The target is a bacterial DUF1488 domain-containing protein: MIEFPNHSRSYDQTRRAVRFWGYDSAIEASFFVTEGALKRLQSDAYLDEPGLLHAFDANRDRICAAAARVYVRGSRGSYDLVAANF

The starting antibody Fv, numbered sequentially along its heavy (HC) and light (LC) chains, is: VH: EVTLKESGPALVKPTQTLTLTCTFSGFGSIVAEQEVGWIRQPPGKALEWLANIFESDTQQYNPSLKNRLTISKDTSKNQVVLTMTNMDPVDTATYYCARAEQGYFDVWGQGTMVTVSS VL: DIQMTQSPSSLSASVGDRVTITCLASEDIDGYLAWYQQKPGKAPKLLIYAASHLESGVPSRFSGSGSGTDYTLTISSLQPEDFATYYCQQAWGNPLTFGGGTKVEIK

The predicted pose of the binder on its target:
Amino acid sequence: MIEFPNHSRSYDQTRRAVRFWGYDSAIEASFFVTEGALKRLQSDAYLDEPGLLHAFDANRDRICAAAARVYVRGSRGSYDLVAANF
Amino acid sequence: EVTLKESGPALVKPTQTLTLTCTFSGFGSIVAEQEVGWIRQPPGKALEWLANIFESDTQQYNPSLKNRLTISKDTSKNQVVLTMTNMDPVDTATYYCARAEQGYFDVWGQGTMVTVSS
Amino acid sequence: DIQMTQSPSSLSASVGDRVTITCLASEDIDGYLAWYQQKPGKAPKLLIYAASHLESGVPSRFSGSGSGTDYTLTISSLQPEDFATYYCQQAWGNPLTFGGGTKVEIK
Repeated sequence: MIEFPNHSRSYDQTRRAVRFWGYDSAIEASFFVTEGALKRLQSDAYLDEPGLLHAFDANRDRICAAAARVYVRGSRGSYDLVAANF
Repeated sequence: EVTLKESGPALVKPTQTLTLTCTFSGFGSIVAEQEVGWIRQPPGKALEWLANIFESDTQQYNPSLKNRLTISKDTSKNQVVLTMTNMDPVDTATYYCARAEQGYFDVWGQGTMVTVSS
Repeated sequence: DIQMTQSPSSLSASVGDRVTITCLASEDIDGYLAWYQQKPGKAPKLLIYAASHLESGVPSRFSGSGSGTDYTLTISSLQPEDFATYYCQQAWGNPLTFGGGTKVEIK
């Protein structure tokens, strides 16, 4: 079962997305939630770095729940959460 | 292509602290974006996992050794550093750094032999 | 800790033989298992990850299978360059643990 005990997150300007991490026992999985997904979660969000991080923090539980739904053990690389995942 | 190279002392006296570095090189090799582990192998014996540092900089240690180990990234030098305190002759081994993904080590350094002897 | 028991500890085989190495985990590791090849004086090389997935550049004569606690590495037709020690490693629990190794010798 993947869990999200690490509340750290960072804005990736090139991807226009917020990166965060989940943990499945000894495994760290990397996730991105896109600007489009964050705007869907919080329609009044500003689209600059502080605004997107605020939208992430305000909606963290829903974002982590969506991440858990797309997580697959043994899959390599990172996971993208797009607007369609919400 | 990513390559890893371990460096550190070949000989350490009992009770001293061992410091090992793992230097990343090659095209597109940025340590800040990598998951890296340390594994050791005593002469003629099996492999033992020591520690990982994740992409997030979160650390995970072998519980039997966690009071003696510290793993960190030095992004300015593109290195991962392992420190192991209170060395003992039973710690004599070849020490490897390796890149990981989901706990599988896909790129290994050549290893560095560390002998702990008075 | 999850104990990984490899068998046999060593074996001798001829070129062309089918070789099977087993790895038993002390608890269900849900297919989170890797196999490594290590030649004398060299670092280990990843062969198989996630129990059955062949790492890029590894010859197709190597295959992995198993589930739960029981896992197998098979070399379908042993070649002279396959003389090495083979290790399994679980990636399910902390600490990550390796098997004791299986030394494969060419007759």

Every structure and every effect on binding below is computed rather than measured.

The first design carries HC Phe54→Asp and is predicted to fall far short of the starting antibody, our initial baseline. In CDR-H2, the phenylalanine rests against target Tyr23 and Glu28. With aspartate, no reliable binding arrangement emerges. The likely problem is trading an aromatic surface for a negative charge beside an acidic target residue.

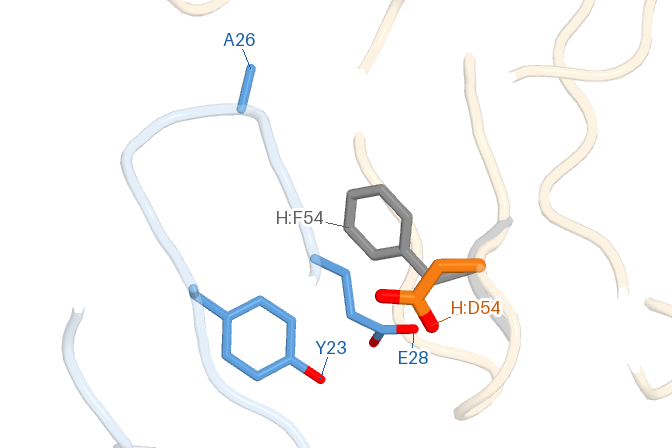
HC Phe54→Asp overlaid on the baseline pose near target Tyr23, Ala26 and Glu28, with the old side chain gray, the new one orange and target residues blue. Only one of the repeated predictions is pictured each time, with dashes for its possible hydrogen bonds; only those that persist from model to model count as bonds in the text.

The design combining HC Phe54→Asn, HC Glu55→Phe and HC Gln102→Ser is expected to be far less able to bind. In the baseline, HC Glu55 forms a salt bridge with target Arg19 and hydrogen bonds to target Trp21 and Ser30, while HC Gln102 in CDR-H3 meets target Ile27 and the Ser75 backbone. The variant cannot be placed confidently. Losing both the HC Phe54 ring and these polar contacts may be responsible, but no single swap can be blamed.

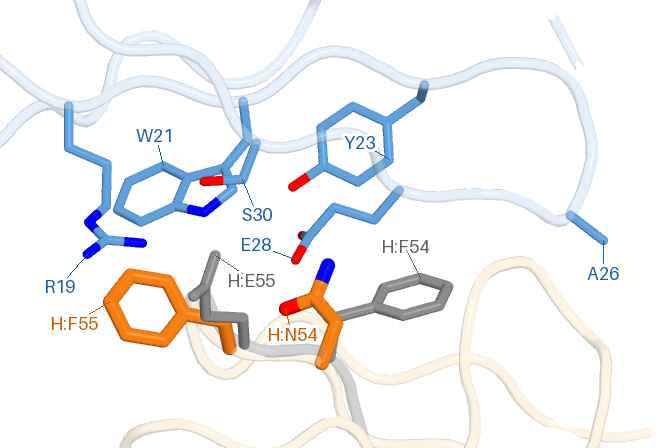
HC Glu55→Phe and HC Phe54→Asn overlaid on the baseline pose, with target Arg19, Trp21, Tyr23, Glu28 and Ser30.

Next come HC Glu101→Asp, LC His53→Lys and LC Ala91→Pro. Predicted binding is greatly enhanced, and this becomes the baseline. The shorter acid in CDR-H3 keeps the salt bridge to target Arg76 and the hydrogen bond to the Gly77 backbone. In CDR-L2, lysine reaches the backbone of target Gly74, where histidine had no stable contact. The CDR-L3 proline only grazes target Ala26 and Ile27. Elsewhere, LC Ala50 settles against target Gly74 and HC Glu55 against target Trp21. The fit seems closer overall, though the swaps' contributions cannot be separated.

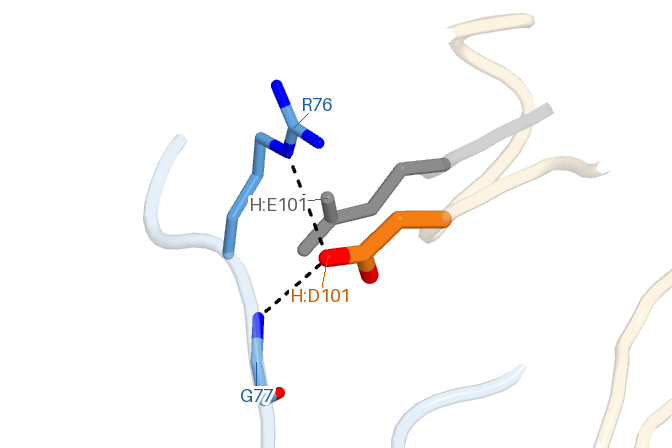
HC Glu101→Asp with target Arg76 and Gly77.

With HC Ser56→Asn, the modelled grip on the target is far worse. This CDR-H2 serine tucks against target Trp21 and hydrogen bonds to Tyr23 and Glu28. The asparagine design has no dependable pose. Since asparagine is also polar, the site probably depends on serine's small size or the placement of its hydroxyl.

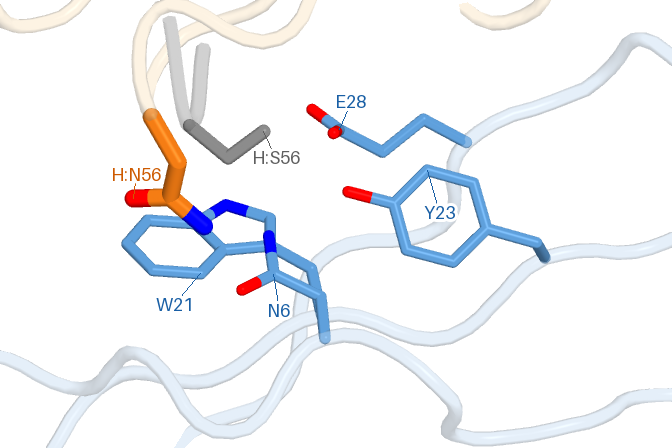
HC Ser56→Asn overlaid on the baseline pose, with target Asn6, Trp21, Tyr23 and Glu28.

Once HC Gln60→Ser, LC Asp30→Asn and LC Ala50→Thr are introduced, the antibody is predicted to bind more tightly, and all three are kept. The CDR-L2 threonine still lies against target Gly74 and adds a hydrogen bond to its backbone. In CDR-L1, asparagine gives up a salt bridge to target Arg73, while the CDR-H2 serine loses a faint contact with target Ala26. The new hydrogen bond is a tempting explanation, but this design does not isolate it.

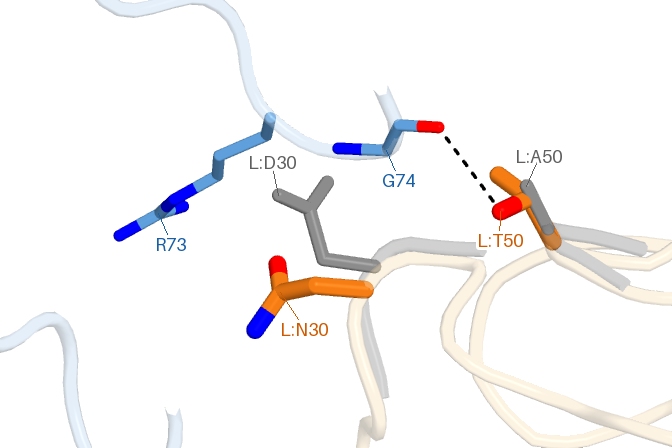
LC Ala50→Thr and LC Asp30→Asn with target Arg73 and Gly74.

The design carrying HC Gly103→Asn outperforms the baseline in predicted binding and replaces it. Glycine made no lasting contact from this CDR-H3 position, whereas asparagine hydrogen bonds to the backbone of target Ala26. HC Glu55 also picks up a salt bridge with target Arg19. The amide plausibly helps by giving the loop another anchor.

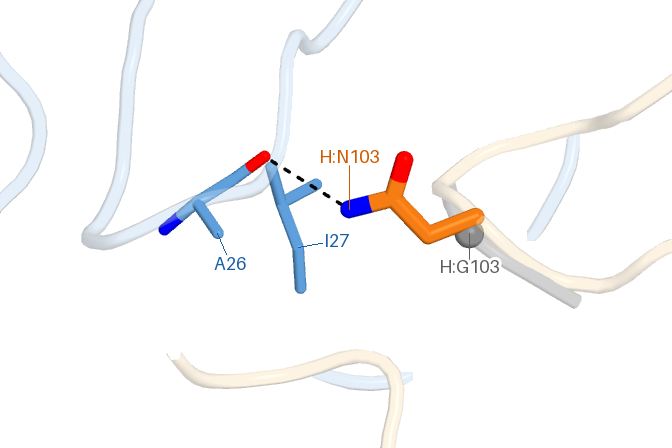
HC Gly103→Asn with target Ala26 and Ile27.

The reversal LC Thr50→Ala is expected to leave the antibody about as able to bind, so threonine stays. Alanine still touches target Gly74, but the hydrogen bonds to that backbone from LC positions 50 and 53 disappear, as does the salt bridge from HC Asp106 to target Arg76. These contacts appear dispensable here, which weakens the case for threonine as the source of the earlier gain.

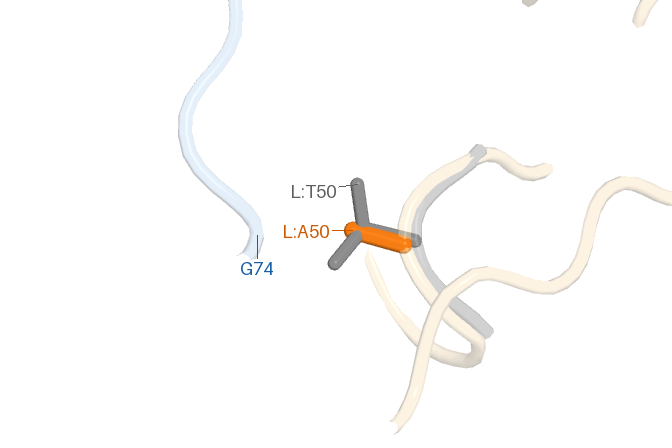
LC Thr50→Ala with target Gly74.

Now consider LC Tyr32→Val. Computed binding improves, and valine joins the baseline. The CDR-L1 tyrosine spread across target Ile27, Arg73 and Gly74 and hydrogen bonded to the Gly74 backbone, while valine touches only Arg73. Around it, LC Asn30 comes to rest on target Arg73, and HC Gln102 leans on target Arg76, moving its hydrogen bond from the backbone of target Ser75 to that of Gly77. A smaller side chain may let its neighbors fit this target loop better.

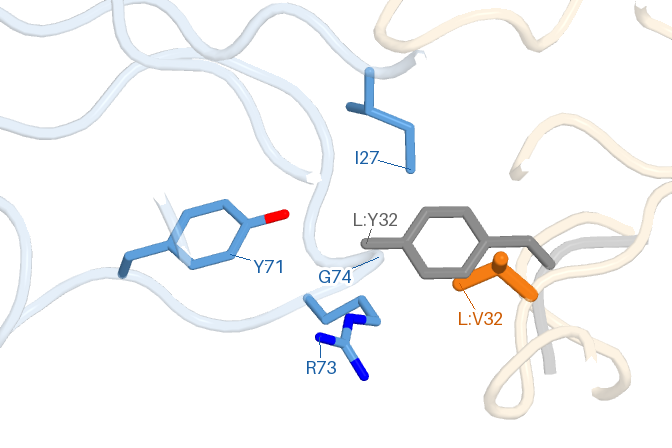
LC Tyr32→Val with target Ile27, Tyr71, Arg73 and Gly74.

With HC Phe54→Tyr, HC Gln102→Thr and LC Gly93→Ile, the predicted grip is about the same, and none is kept. Tyrosine preserves the ring against target Glu28 and adds a hydrogen bond to the Ala26 backbone. Threonine retains contact with target Ile27 and Arg76 but bonds to the backbone of Ser75 instead of Gly77. The CDR-L3 isoleucine, like glycine, only brushes target Ser25 and Ala26. Some LC packing is lost, so gains and losses may cancel.

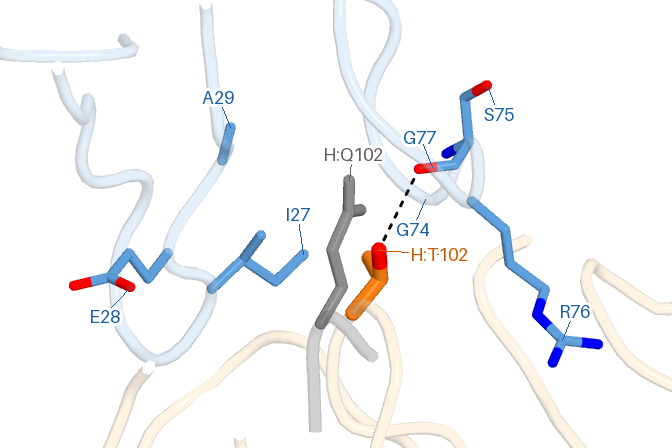
HC Gln102→Thr with target Ile27, Gly74, Ser75, Arg76 and Gly77.

Once HC Tyr104→Asp is introduced, modelled binding is neither tighter nor weaker, and the baseline stands. Both side chains sit against target Arg76 from CDR-H3, and the aspartate forms no salt bridge despite its charge. The ring does not seem essential here.

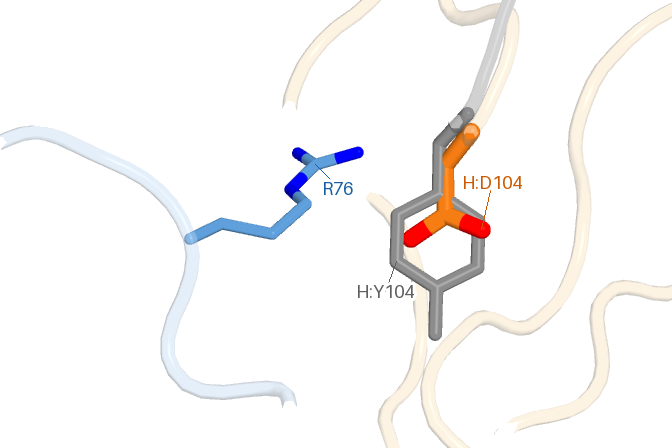
HC Tyr104→Asp with target Arg76.

The design carrying HC Glu33→Asp is predicted to match the baseline and is not adopted. The CDR-H1 glutamate hardly reaches target Arg19, while aspartate forms a salt bridge with it. The contacts do not explain why this brings no benefit.

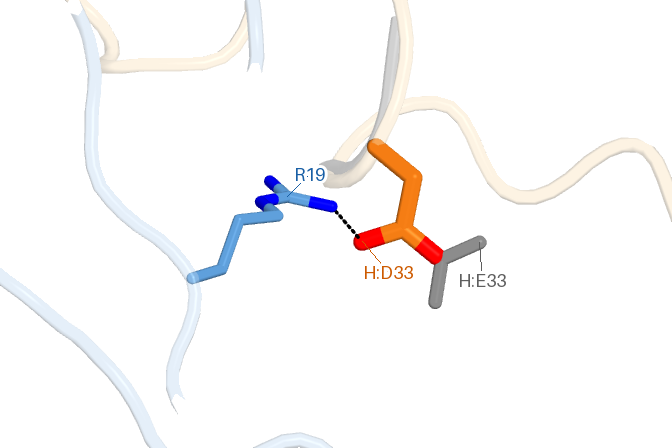
HC Glu33→Asp with target Arg19.

The LC Tyr49→Glu swap is expected to leave the antibody less able to bind. This framework tyrosine lies against target Arg76, and glutamate keeps that contact while adding a salt bridge. However, HC Gln102 loses its hold on target Arg76 and Gly77. With several binder acids already around the arginine, another may be worth less than an aromatic face.

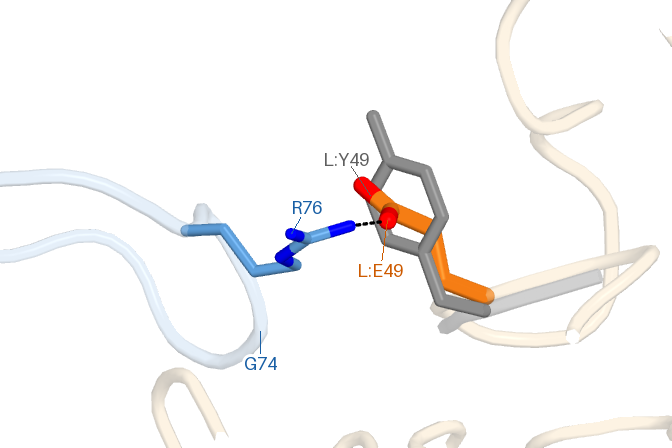
LC Tyr49→Glu with target Gly74 and Arg76.

Here HC Ser56→Tyr, LC Lys53→Gln and LC Glu55→Trp are examined together. Predicted binding is sharply diminished. Tyrosine touches target Ser8 and Trp21 but loses serine's hydrogen bonds to Tyr23 and Glu28. In CDR-L2, glutamine lets go of target Gly74, and tryptophan replaces a salt bridge to target Arg76 with simple packing. Each swap removes a polar contact, so any could contribute.

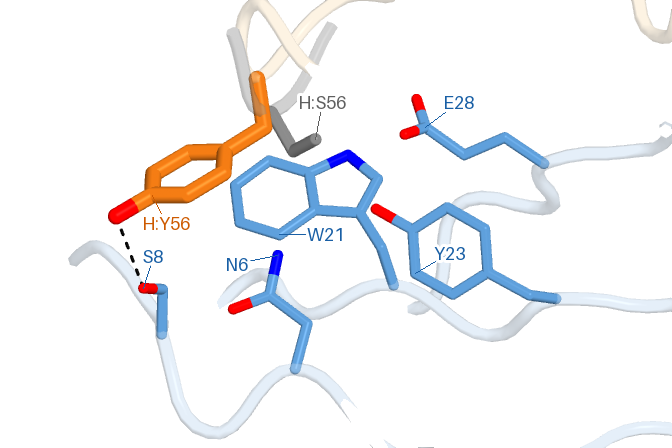
HC Ser56→Tyr with target Asn6, Ser8, Trp21, Tyr23 and Glu28.

With HC Ser56→Leu alone, the computed grip is far worse. Leucine fits against target Asn6, Ser8 and Trp21, but the hydrogen bonds to target Tyr23 and Glu28 are gone. Extra packing apparently cannot replace them.

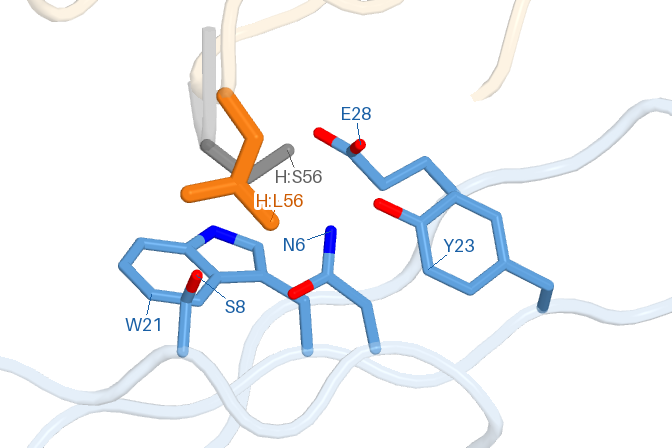
HC Ser56→Leu with target Asn6, Ser8, Trp21, Tyr23 and Glu28.

Once HC Ser60→Gln restores the starting residue, predicted binding is essentially unchanged, so serine stays. Glutamine touches target Ala26 and hydrogen bonds to its backbone, where serine had no consistent contact. The choice between them seems to matter little.

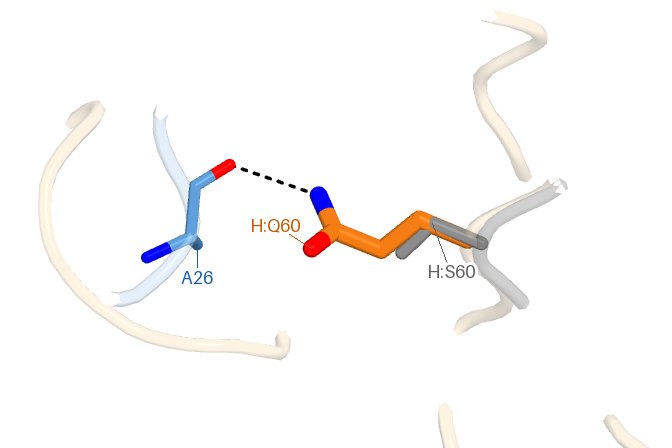
HC Ser60→Gln with target Ala26.

The best design overall is the baseline reached with LC Tyr32→Val. It also carries HC Gln60→Ser, Glu101→Asp and Gly103→Asn, and LC Asp30→Asn, Ala50→Thr, His53→Lys and Ala91→Pro. It is predicted to bind far better than the start, with a confidently modelled interface.

Its sequence is: VH: EVTLKESGPALVKPTQTLTLTCTFSGFGSIVAEQEVGWIRQPPGKALEWLANIFESDTQSYNPSLKNRLTISKDTSKNQVVLTMTNMDPVDTATYYCARADQNYFDVWGQGTMVTVSS VL: DIQMTQSPSSLSASVGDRVTITCLASEDINGVLAWYQQKPGKAPKLLIYTASKLESGVPSRFSGSGSGTDYTLTISSLQPEDFATYYCQQPWGNPLTFGGGTKVEIK

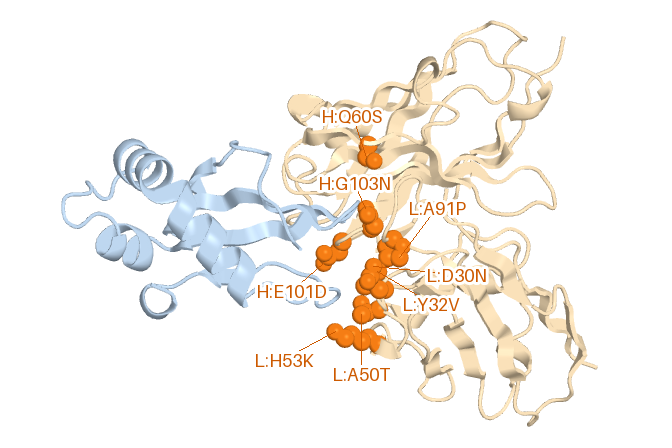
The final complex, with the target pale blue, the binder pale orange and side chains that differ from the start as orange spheres.

The predictions favor a binder that holds two parts of this target. Along the stretch from target Trp21 to Ser30, they favor serine at HC 56, bonded to target Tyr23 and Glu28, an aromatic ring at HC 54, and asparagine at HC 103 to reach the target Ala26 backbone. HC Glu55 and LC Trp92 also contact this stretch, though neither was tested alone.

At the loop from target Arg73 to Gly77, the favored design surrounds Arg76 with acids at HC 101, HC 106 and LC 55, plus tyrosine at LC 49. Compact valine does better than tyrosine at LC 32, while HC 33, HC 60, HC 104 and LC 50 tolerate the alternatives tried.

The predictions argue against larger side chains at HC 56 and against replacing the rings at HC 54 or LC 49 with acids. They also caution against chasing salt bridges, since those introduced at HC 33 and LC 49 bring no computed gain.